Scientist: A phenylalanine sits beside two aspartates at one edge of a largely hydrophobic site on our target, the anti-anti-sigma factor from Spirochaetia.

The target sequence is: MPPSCEVTPSYDYACPVLHIKGEFTQDMEKDLEEHYLAIPAGKRGKVVLDFSETQYINSSGIAILIALITRATDEASSLEFAGLSAHFKKVMEIVGLDDFVTMHETLDEAVSPSQES

The starting minibinder, 87 residues long, is: SKDEKEAEKKMPIYKKKLEELAAKPDDQSKKQREKDLAEILAIFDDIKKQSRKNKGNHKIYKELVGYWAIAAELAIKQSFALGFEFN

The predicted pose of the binder on its target:
Amino acid sequence: MPPSCEVTPSYDYACPVLHIKGEFTQDMEKDLEEHYLAIPAGKRGKVVLDFSETQYINSSGIAILIALITRATDEASSLEFAGLSAHFKKVMEIVGLDDFVTMHETLDEAVSPSQES
Amino acid sequence: SKDEKEAEKKMPIYKKKLEELAAKPDDQSKKQREKDLAEILAIFDDIKKQSRKNKGNHKIYKELVGYWAIAAELAIKQSFALGFEFN
Repeated sequence: MPPSCEVTPSYDYACPVLHIKGEFTQDMEKDLEEHYLAIPAGKRGKVVLDFSETQYINSSGIAILIALITRATDEASSLEFAGLSAHFKKVMEIVGLDDFVTMHETLDEAVSPSQES
Repeated sequence: SKDEKEAEKKMPIYKKKLEELAAKPDDQSKKQREKDLAEILAIFDDIKKQSRKNKGNHKIYKELVGYWAIAAELAIKQSFALGFEFN
């Protein structure tokens, strides 16, 4: 059970945030799903995944994100990403995630009201 | 609306094309893999266009995201030659 990766929730922002640390691979799938489902359904209207401390993503990690996007879409929820490196952003654009997820440069941008620029 | 009816007409086309691409044998040549990937990406692009037009209709958008997910998984399968680099 000692993970090379960790999902940590934060409920202190205007929307739920899931912080993803370390290596985002097949081993993350169950932990991410459990934390996402632990968010009350009435509060899952917008959820932000924070990748600012993610060290590594492989094709299994991308498949997990695709599955989570499908689930969020089924629920009419919005899933957004923040803190992506230029490399991870390019990888996600290759598979087309950028049309189905809003990608923010920083967590603050993702969780900030647009009225306070 | 016109956008909703257009998307509904295209969904059987997406289904048929993606099923044909998914049924391709694993021992394809590099040239055939490149042709299949180009077709997958064309379907992918069309699905993205339809999703943008129908973002306000949850039933249609959900179905389009479903076809996007199938196309993306096929593209990942073909894309070891695309040079995915992590880190």

How do they meet?

Colleague: That phenylalanine is target F100. Binder W68, on helix 3, lies against it and target I66, I69, G96 and L97, and hydrogen-bonds to the backbone of target V95. The binder's helix 2 and terminal loop also reach the site. All structures and outcomes here are computed, and none is measured experimentally.

Scientist: What does the binder mutation F80D do? F80, on helix 3, has no stable target contact.

Colleague: The modelled interface improves, making this candidate the current lead. D80 hydrogen-bonds to target S59, probably helping because a carboxylate can accept a bond from the serine.

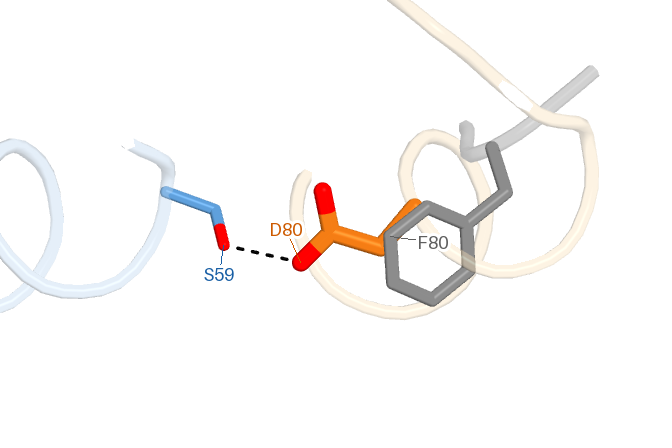
F80D is shown near target S59, with the old side chain gray, the new one orange and target residues blue. Here and below, any dashes link polar atoms that lie close in one sampled model; only those that persist from model to model count as bonds in the text.

Scientist: And E73L? That helix 3 glutamate only grazes target A63 and I66.

Colleague: Predicted binding is stronger, and the mutation is kept. L73 rests against both residues. Binder Y61 also gains target F100, while binder A72 loses target I66. Removing an acid from beside a nonpolar patch is the likely benefit.

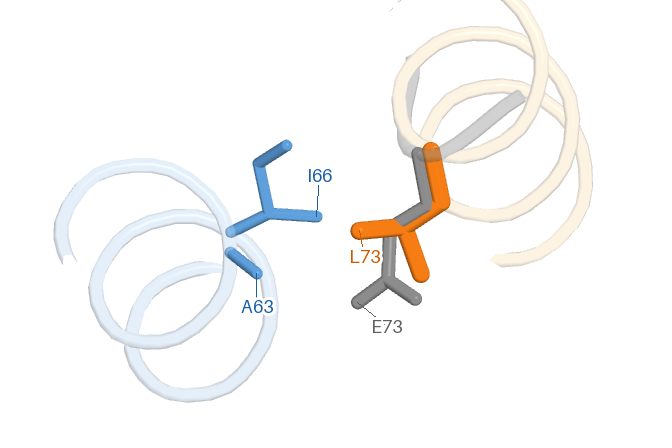
E73L is shown with target A63 and I66.

Scientist: What about H58K with A69Y? On helix 3, H58 touches target A76, and A69 brushes target I66 and T70.

Colleague: That candidate comes out far behind in the prediction and is dropped. It cannot be placed reliably on the target, so its contacts are unknown. Tyrosine may be too bulky for the alanine's space, but the two mutations cannot be judged separately.

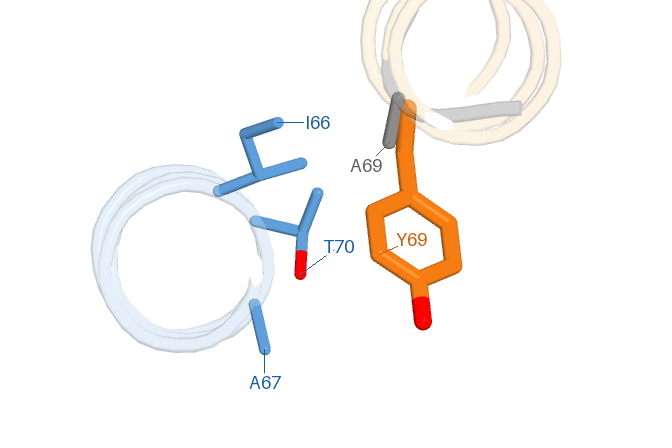
A69Y is laid onto the earlier design's pose beside target I66, A67 and T70.

Scientist: How does S79M with E85P fare? Neither S79 on helix 3 nor E85 in the terminal loop holds a target contact.

Colleague: The pair is expected to enhance affinity greatly, and both join the current lead. M79 meets target V95, and P85 makes a backbone hydrogen bond to target H87. Binder A72, I76 and F84 gain target I66, A63 and V91, respectively. Methionine may extend the hydrophobic face while proline stiffens the loop, though their shares are unknown.

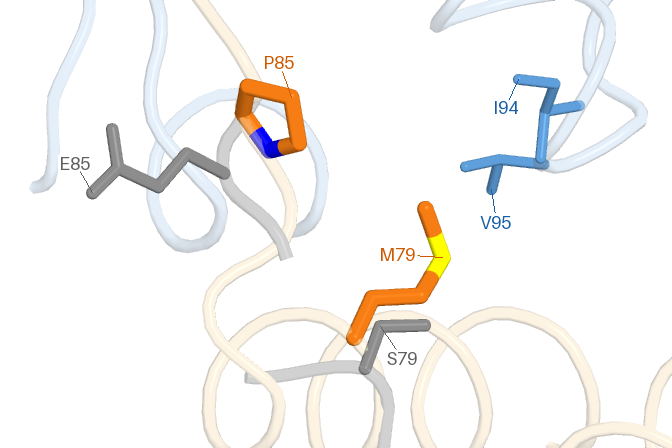
S79M and E85P are shown with target I94 and V95.

Scientist: What happens with N87L? The binder's terminal asparagine lies against target Y56, hydrogen-bonds to the backbone of target I57, and bonds through its own backbone to target H87.

Colleague: The modelled interface deteriorates, so asparagine stays. L87 only skims target Y56, I57, H87 and F88, and binder F86 loses its backbone bond to target H87. The amide probably holds the loop in place through hydrogen bonding that leucine's side chain cannot supply.

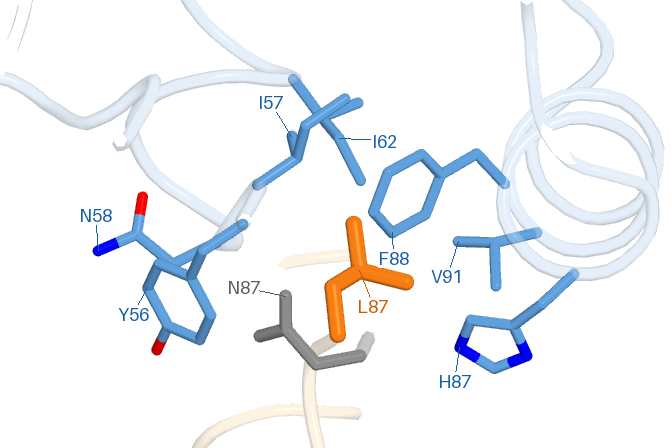
N87L is shown with target Y56, I57, H87 and F88.

Scientist: Suppose we combine S51Y, I76V and F86T. S51 on helix 2 touches target F100, and I76 on helix 3 covers target S59, I62, A63 and V95. Loop residue F86 contacts target N58, S59, I62 and V91, besides that backbone bond.

Colleague: Predicted binding is far weaker, and none is kept. Y51 touches target D99 and F100 and hydrogen-bonds to the aspartate, but V76 retains only target S59 and V95, and T86 makes just glancing contacts. Binder K48 and M79 also lose packing. Shrinking two hydrophobic side chains around target I62 is a plausible cause.

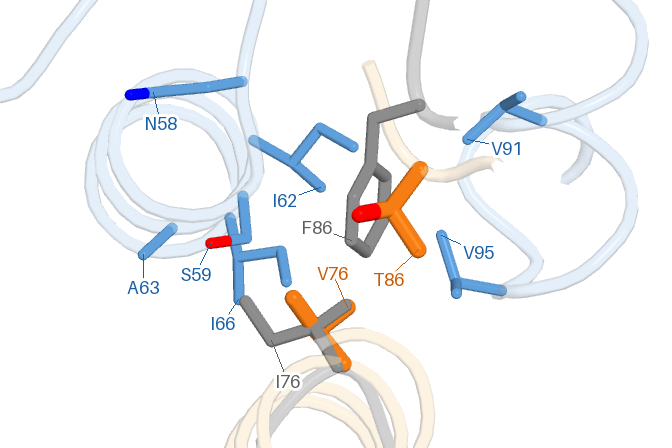
F86T and I76V are shown with target S59, I62, A63, V91 and V95.

Scientist: What of F44I, K48G and I76L? On helix 2, F44 touches target V95, while K48 contacts target G96, D99 and F100 and forms a salt bridge with target D98. I76 sits as before.

Colleague: This candidate comes out ahead in the prediction and becomes the current lead. I44 keeps target V95, G48 scarcely reaches target D99, and L76 covers target S59, I62 and A63. Binder L41 gains target I94, while binder N87 loses its backbone bond to target H87. The hydrophobic faces may fit better, but the contacts do not clearly explain the gain.

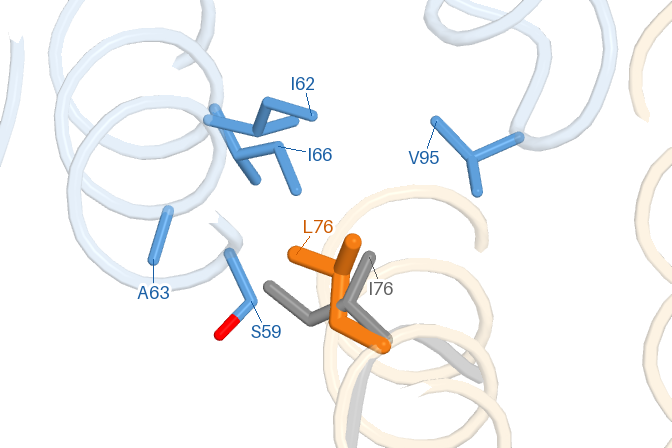
I76L is shown with target S59, I62, A63, I66 and V95.

Scientist: Then what does L41S do, given that this helix 2 leucine now touches target I94?

Colleague: Predicted binding is about the same, and L41 stays. Serine has no lasting contact, while binder L76 picks up target V95. The contact from position 41 seems dispensable.

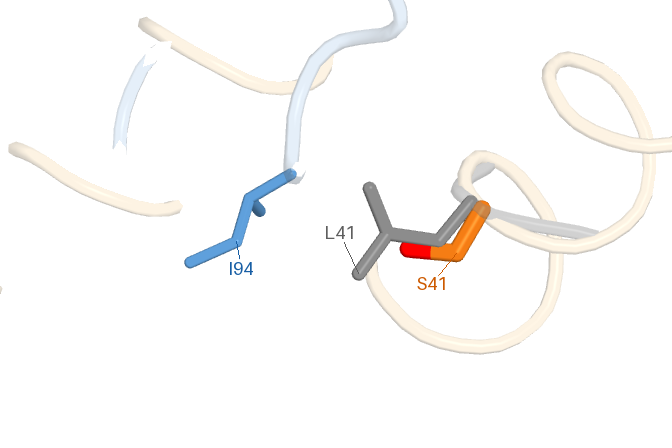
L41S is shown with target I94.

Scientist: And S51N with F86Y? S51 touches target F100, while F86 covers target S59, I62 and V91 and bonds to target H87.

Colleague: The candidate scores level with the current lead, which stands. N51 hydrogen-bonds to the backbone of target D99. Y86 keeps the phenylalanine's contacts and adds target I57 and N58, while binder H58 loses target A76. Either aromatic ring appears to fill a space that threonine cannot.

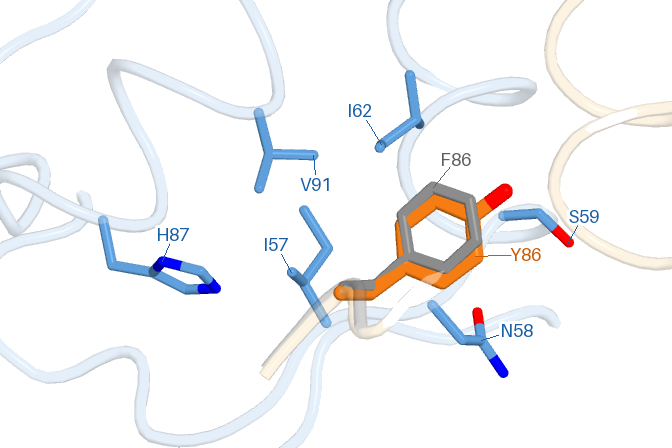
F86Y is shown with target I57, N58, S59, I62, H87 and V91.

Scientist: How about Q28E, L41F and G48R? Loop residue Q28 has no regular target partner, L41 touches target I94, and G48 grazes target D99.

Colleague: The prediction hardly moves, so none is adopted. E28 stays unengaged, F41 keeps target I94, and R48 touches target G96 and forms salt bridges with target D98 and D99. Binder F86 gains target N58, and binder N87 regains its bond to target H87. The salt bridges may only repay the cost of taking their charges away from water.

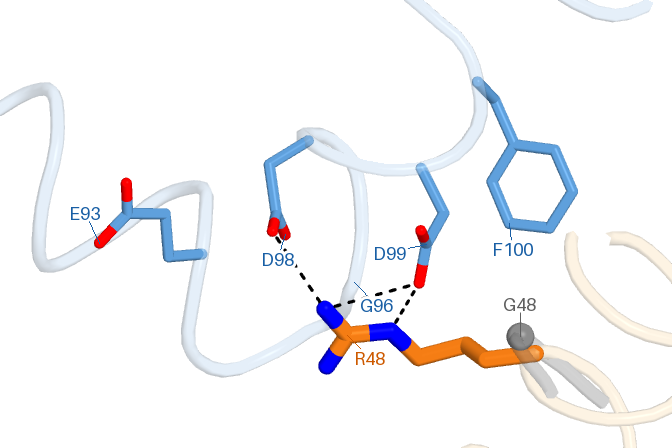
G48R is shown with target G96, D98, D99 and F100.

Scientist: What about H58R? The histidine currently rests against target T73 and A76.

Colleague: Expected affinity is essentially unchanged, and H58 remains. R58 keeps target A76 and hydrogen-bonds to the backbones of target T73 and D74. At this edge of the site, water probably competes well for those bonds.

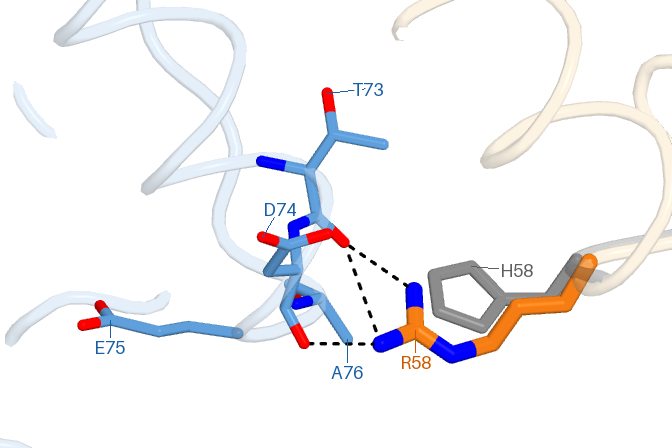
H58R is shown with target T73, D74, E75 and A76.

Scientist: And F84Y, where the loop phenylalanine lies against target V91 and I94?

Colleague: It roughly ties in the prediction, so F84 stays. Y84 keeps both contacts, binder H58 bonds to the backbone of target T73, and binder L76 reaches target V95. The ring presumably does the work, with little from the hydroxyl.

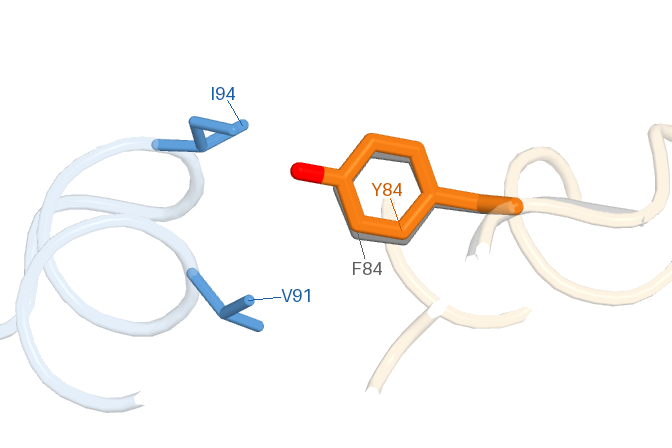
F84Y is shown with target V91 and I94.

Scientist: What follows from H58P with K59E? H58 touches target T73 and A76, while its helix neighbour K59 has no persistent contact.

Colleague: Predicted binding holds about steady, and neither is carried forward. Neither new residue engages the target, suggesting that position 58 contributes little. That points toward A69Y in the earlier pair, without proving it responsible.

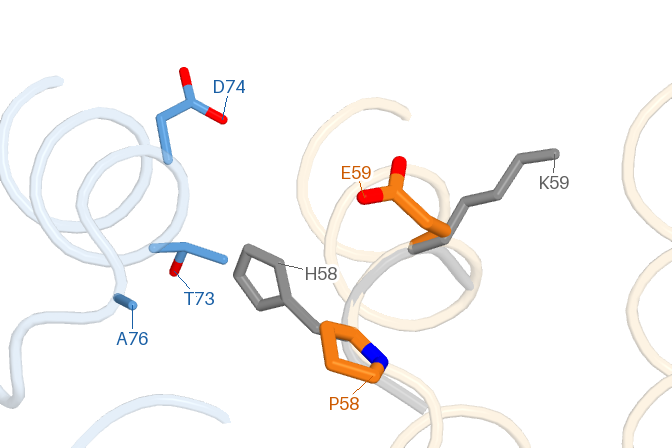
H58P and K59E are shown with target T73, D74 and A76.

Scientist: Consider K17A with L73R. K17 on helix 1 has no settled target contact, and L73 covers target A63 and I66.

Colleague: The candidate scores about even, leaving the current lead in place. A17 remains unengaged, R73 keeps only target I66, and binder H58 bonds to the backbone of target T73. Arginine's long hydrocarbon stem may stand in for leucine, so the earlier gain here may owe more to losing glutamate than to leucine itself.

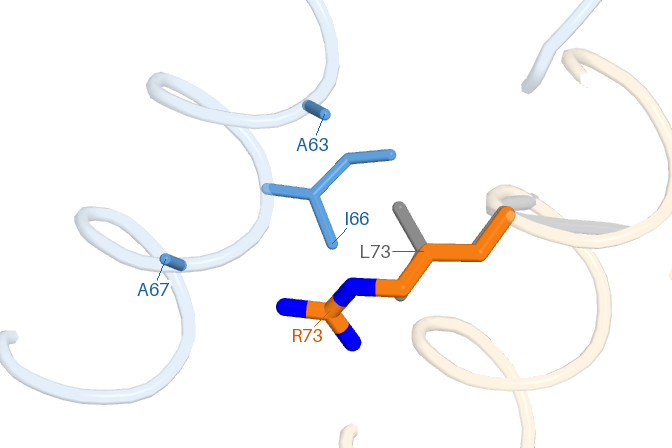
L73R is shown with target A63, I66 and A67.

Scientist: What about I44F, W68S and F84Y? I44 touches target V95, and F84 touches target V91 and I94. W68 still spans target I66, I69, G96, L97 and F100 and bonds to target V95.

Colleague: The modelled interface deteriorates sharply, and the candidate is set aside. S68 retains only target F100, although F44 adds target G96 and F100 and Y84 keeps its partners. Binder L76 trades target A63 for V95. Losing tryptophan is the likeliest cause, since F84Y alone is neutral and F44 appears in earlier leads.

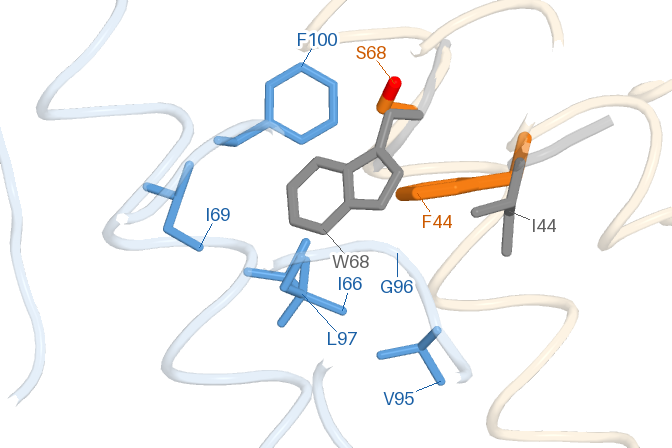
W68S and I44F are shown with target I66, I69, V95, G96, L97 and F100.

Scientist: And L73I, at the leucine against target A63 and I66?

Colleague: There is no clear change in predicted affinity, so leucine stays. I73 touches only target A63. Together with the arginine result, this suggests that partial coverage of the patch is enough.

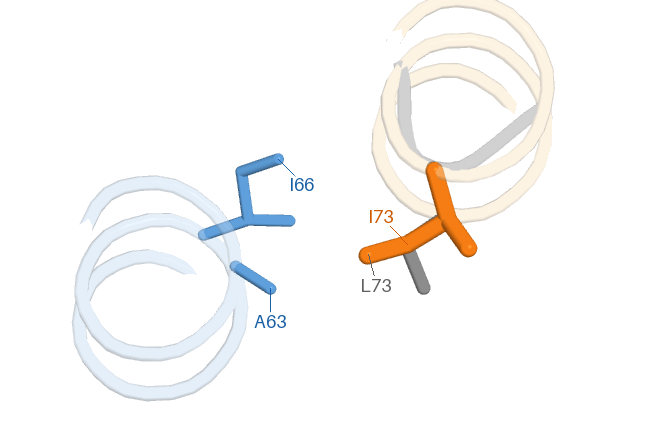
L73I is shown with target A63 and I66.

Scientist: How do W68V, A72D and D80E fare together on helix 3? W68 has the same broad contacts, A72 touches target I66, and D80 bonds to target S59.

Colleague: They are expected to reduce affinity and are not kept. V68 holds only target F100, D72 lies against target I66 and V95, and E80 preserves the serine bond. Binder L73 loses target I66, and binder F86 its bond to target H87. Removing the indole ring and putting an acid against nonpolar residues could both contribute.

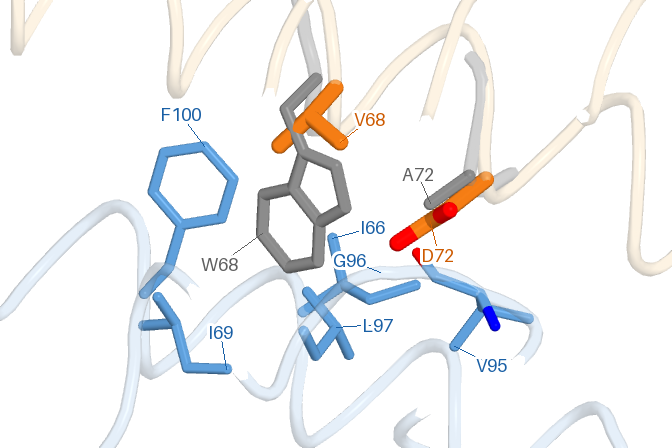
W68V and A72D are shown with target I66, I69, V95, G96, L97 and F100.

Scientist: Which candidate is best overall?

Colleague: The current lead, carrying F44I, K48G, E73L, I76L, S79M, F80D and E85P. It scores far above the start, and its interface is predicted with confidence.

Its sequence is: SKDEKEAEKKMPIYKKKLEELAAKPDDQSKKQREKDLAEILAIIDDIGKQSRKNKGNHKIYKELVGYWAIAALLALKQMDALGFPFN

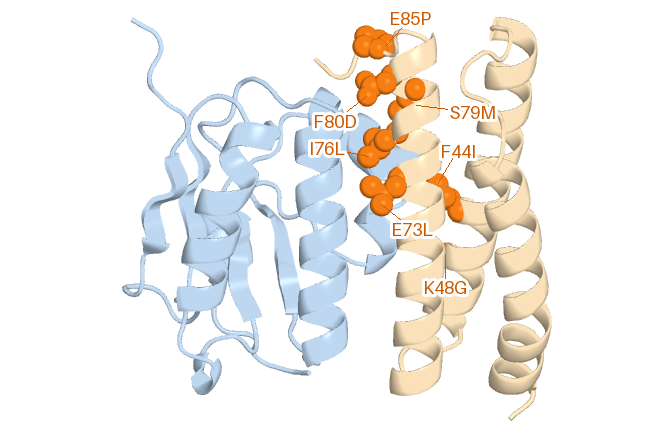
The final complex is shown with the target pale blue, the binder pale orange and side chains that differ from the start as orange spheres.

Scientist: So what does this target want from a binder?

Colleague: The predictions favor a hydrophobic face with a few well-placed polar groups. At its centre, binder W68 offers both a broad ring and a hydrogen bond to the target backbone. Binder L76 covers target I62 and A63, and binder I44 and M79 meet target V95, though all three are supported only in combinations. Binder position 73 accepts leucine, isoleucine or arginine, while position 80 favors aspartate over phenylalanine beside target S59.

In the binder's terminal loop, they favor aromatic rings at 84 and 86 and asparagine at 87, with P85 and F86 bonding through the backbone to target H87. Binder positions 41, 48 and 58 look tolerant, and extra polar contacts at the latter two bring no clear predicted gain. The predictions argue against leucine at binder position 87 and, less certainly because the mutations come in groups, against shrinking 68, 76 or 86, adding bulk at 69, or placing an acid at 72.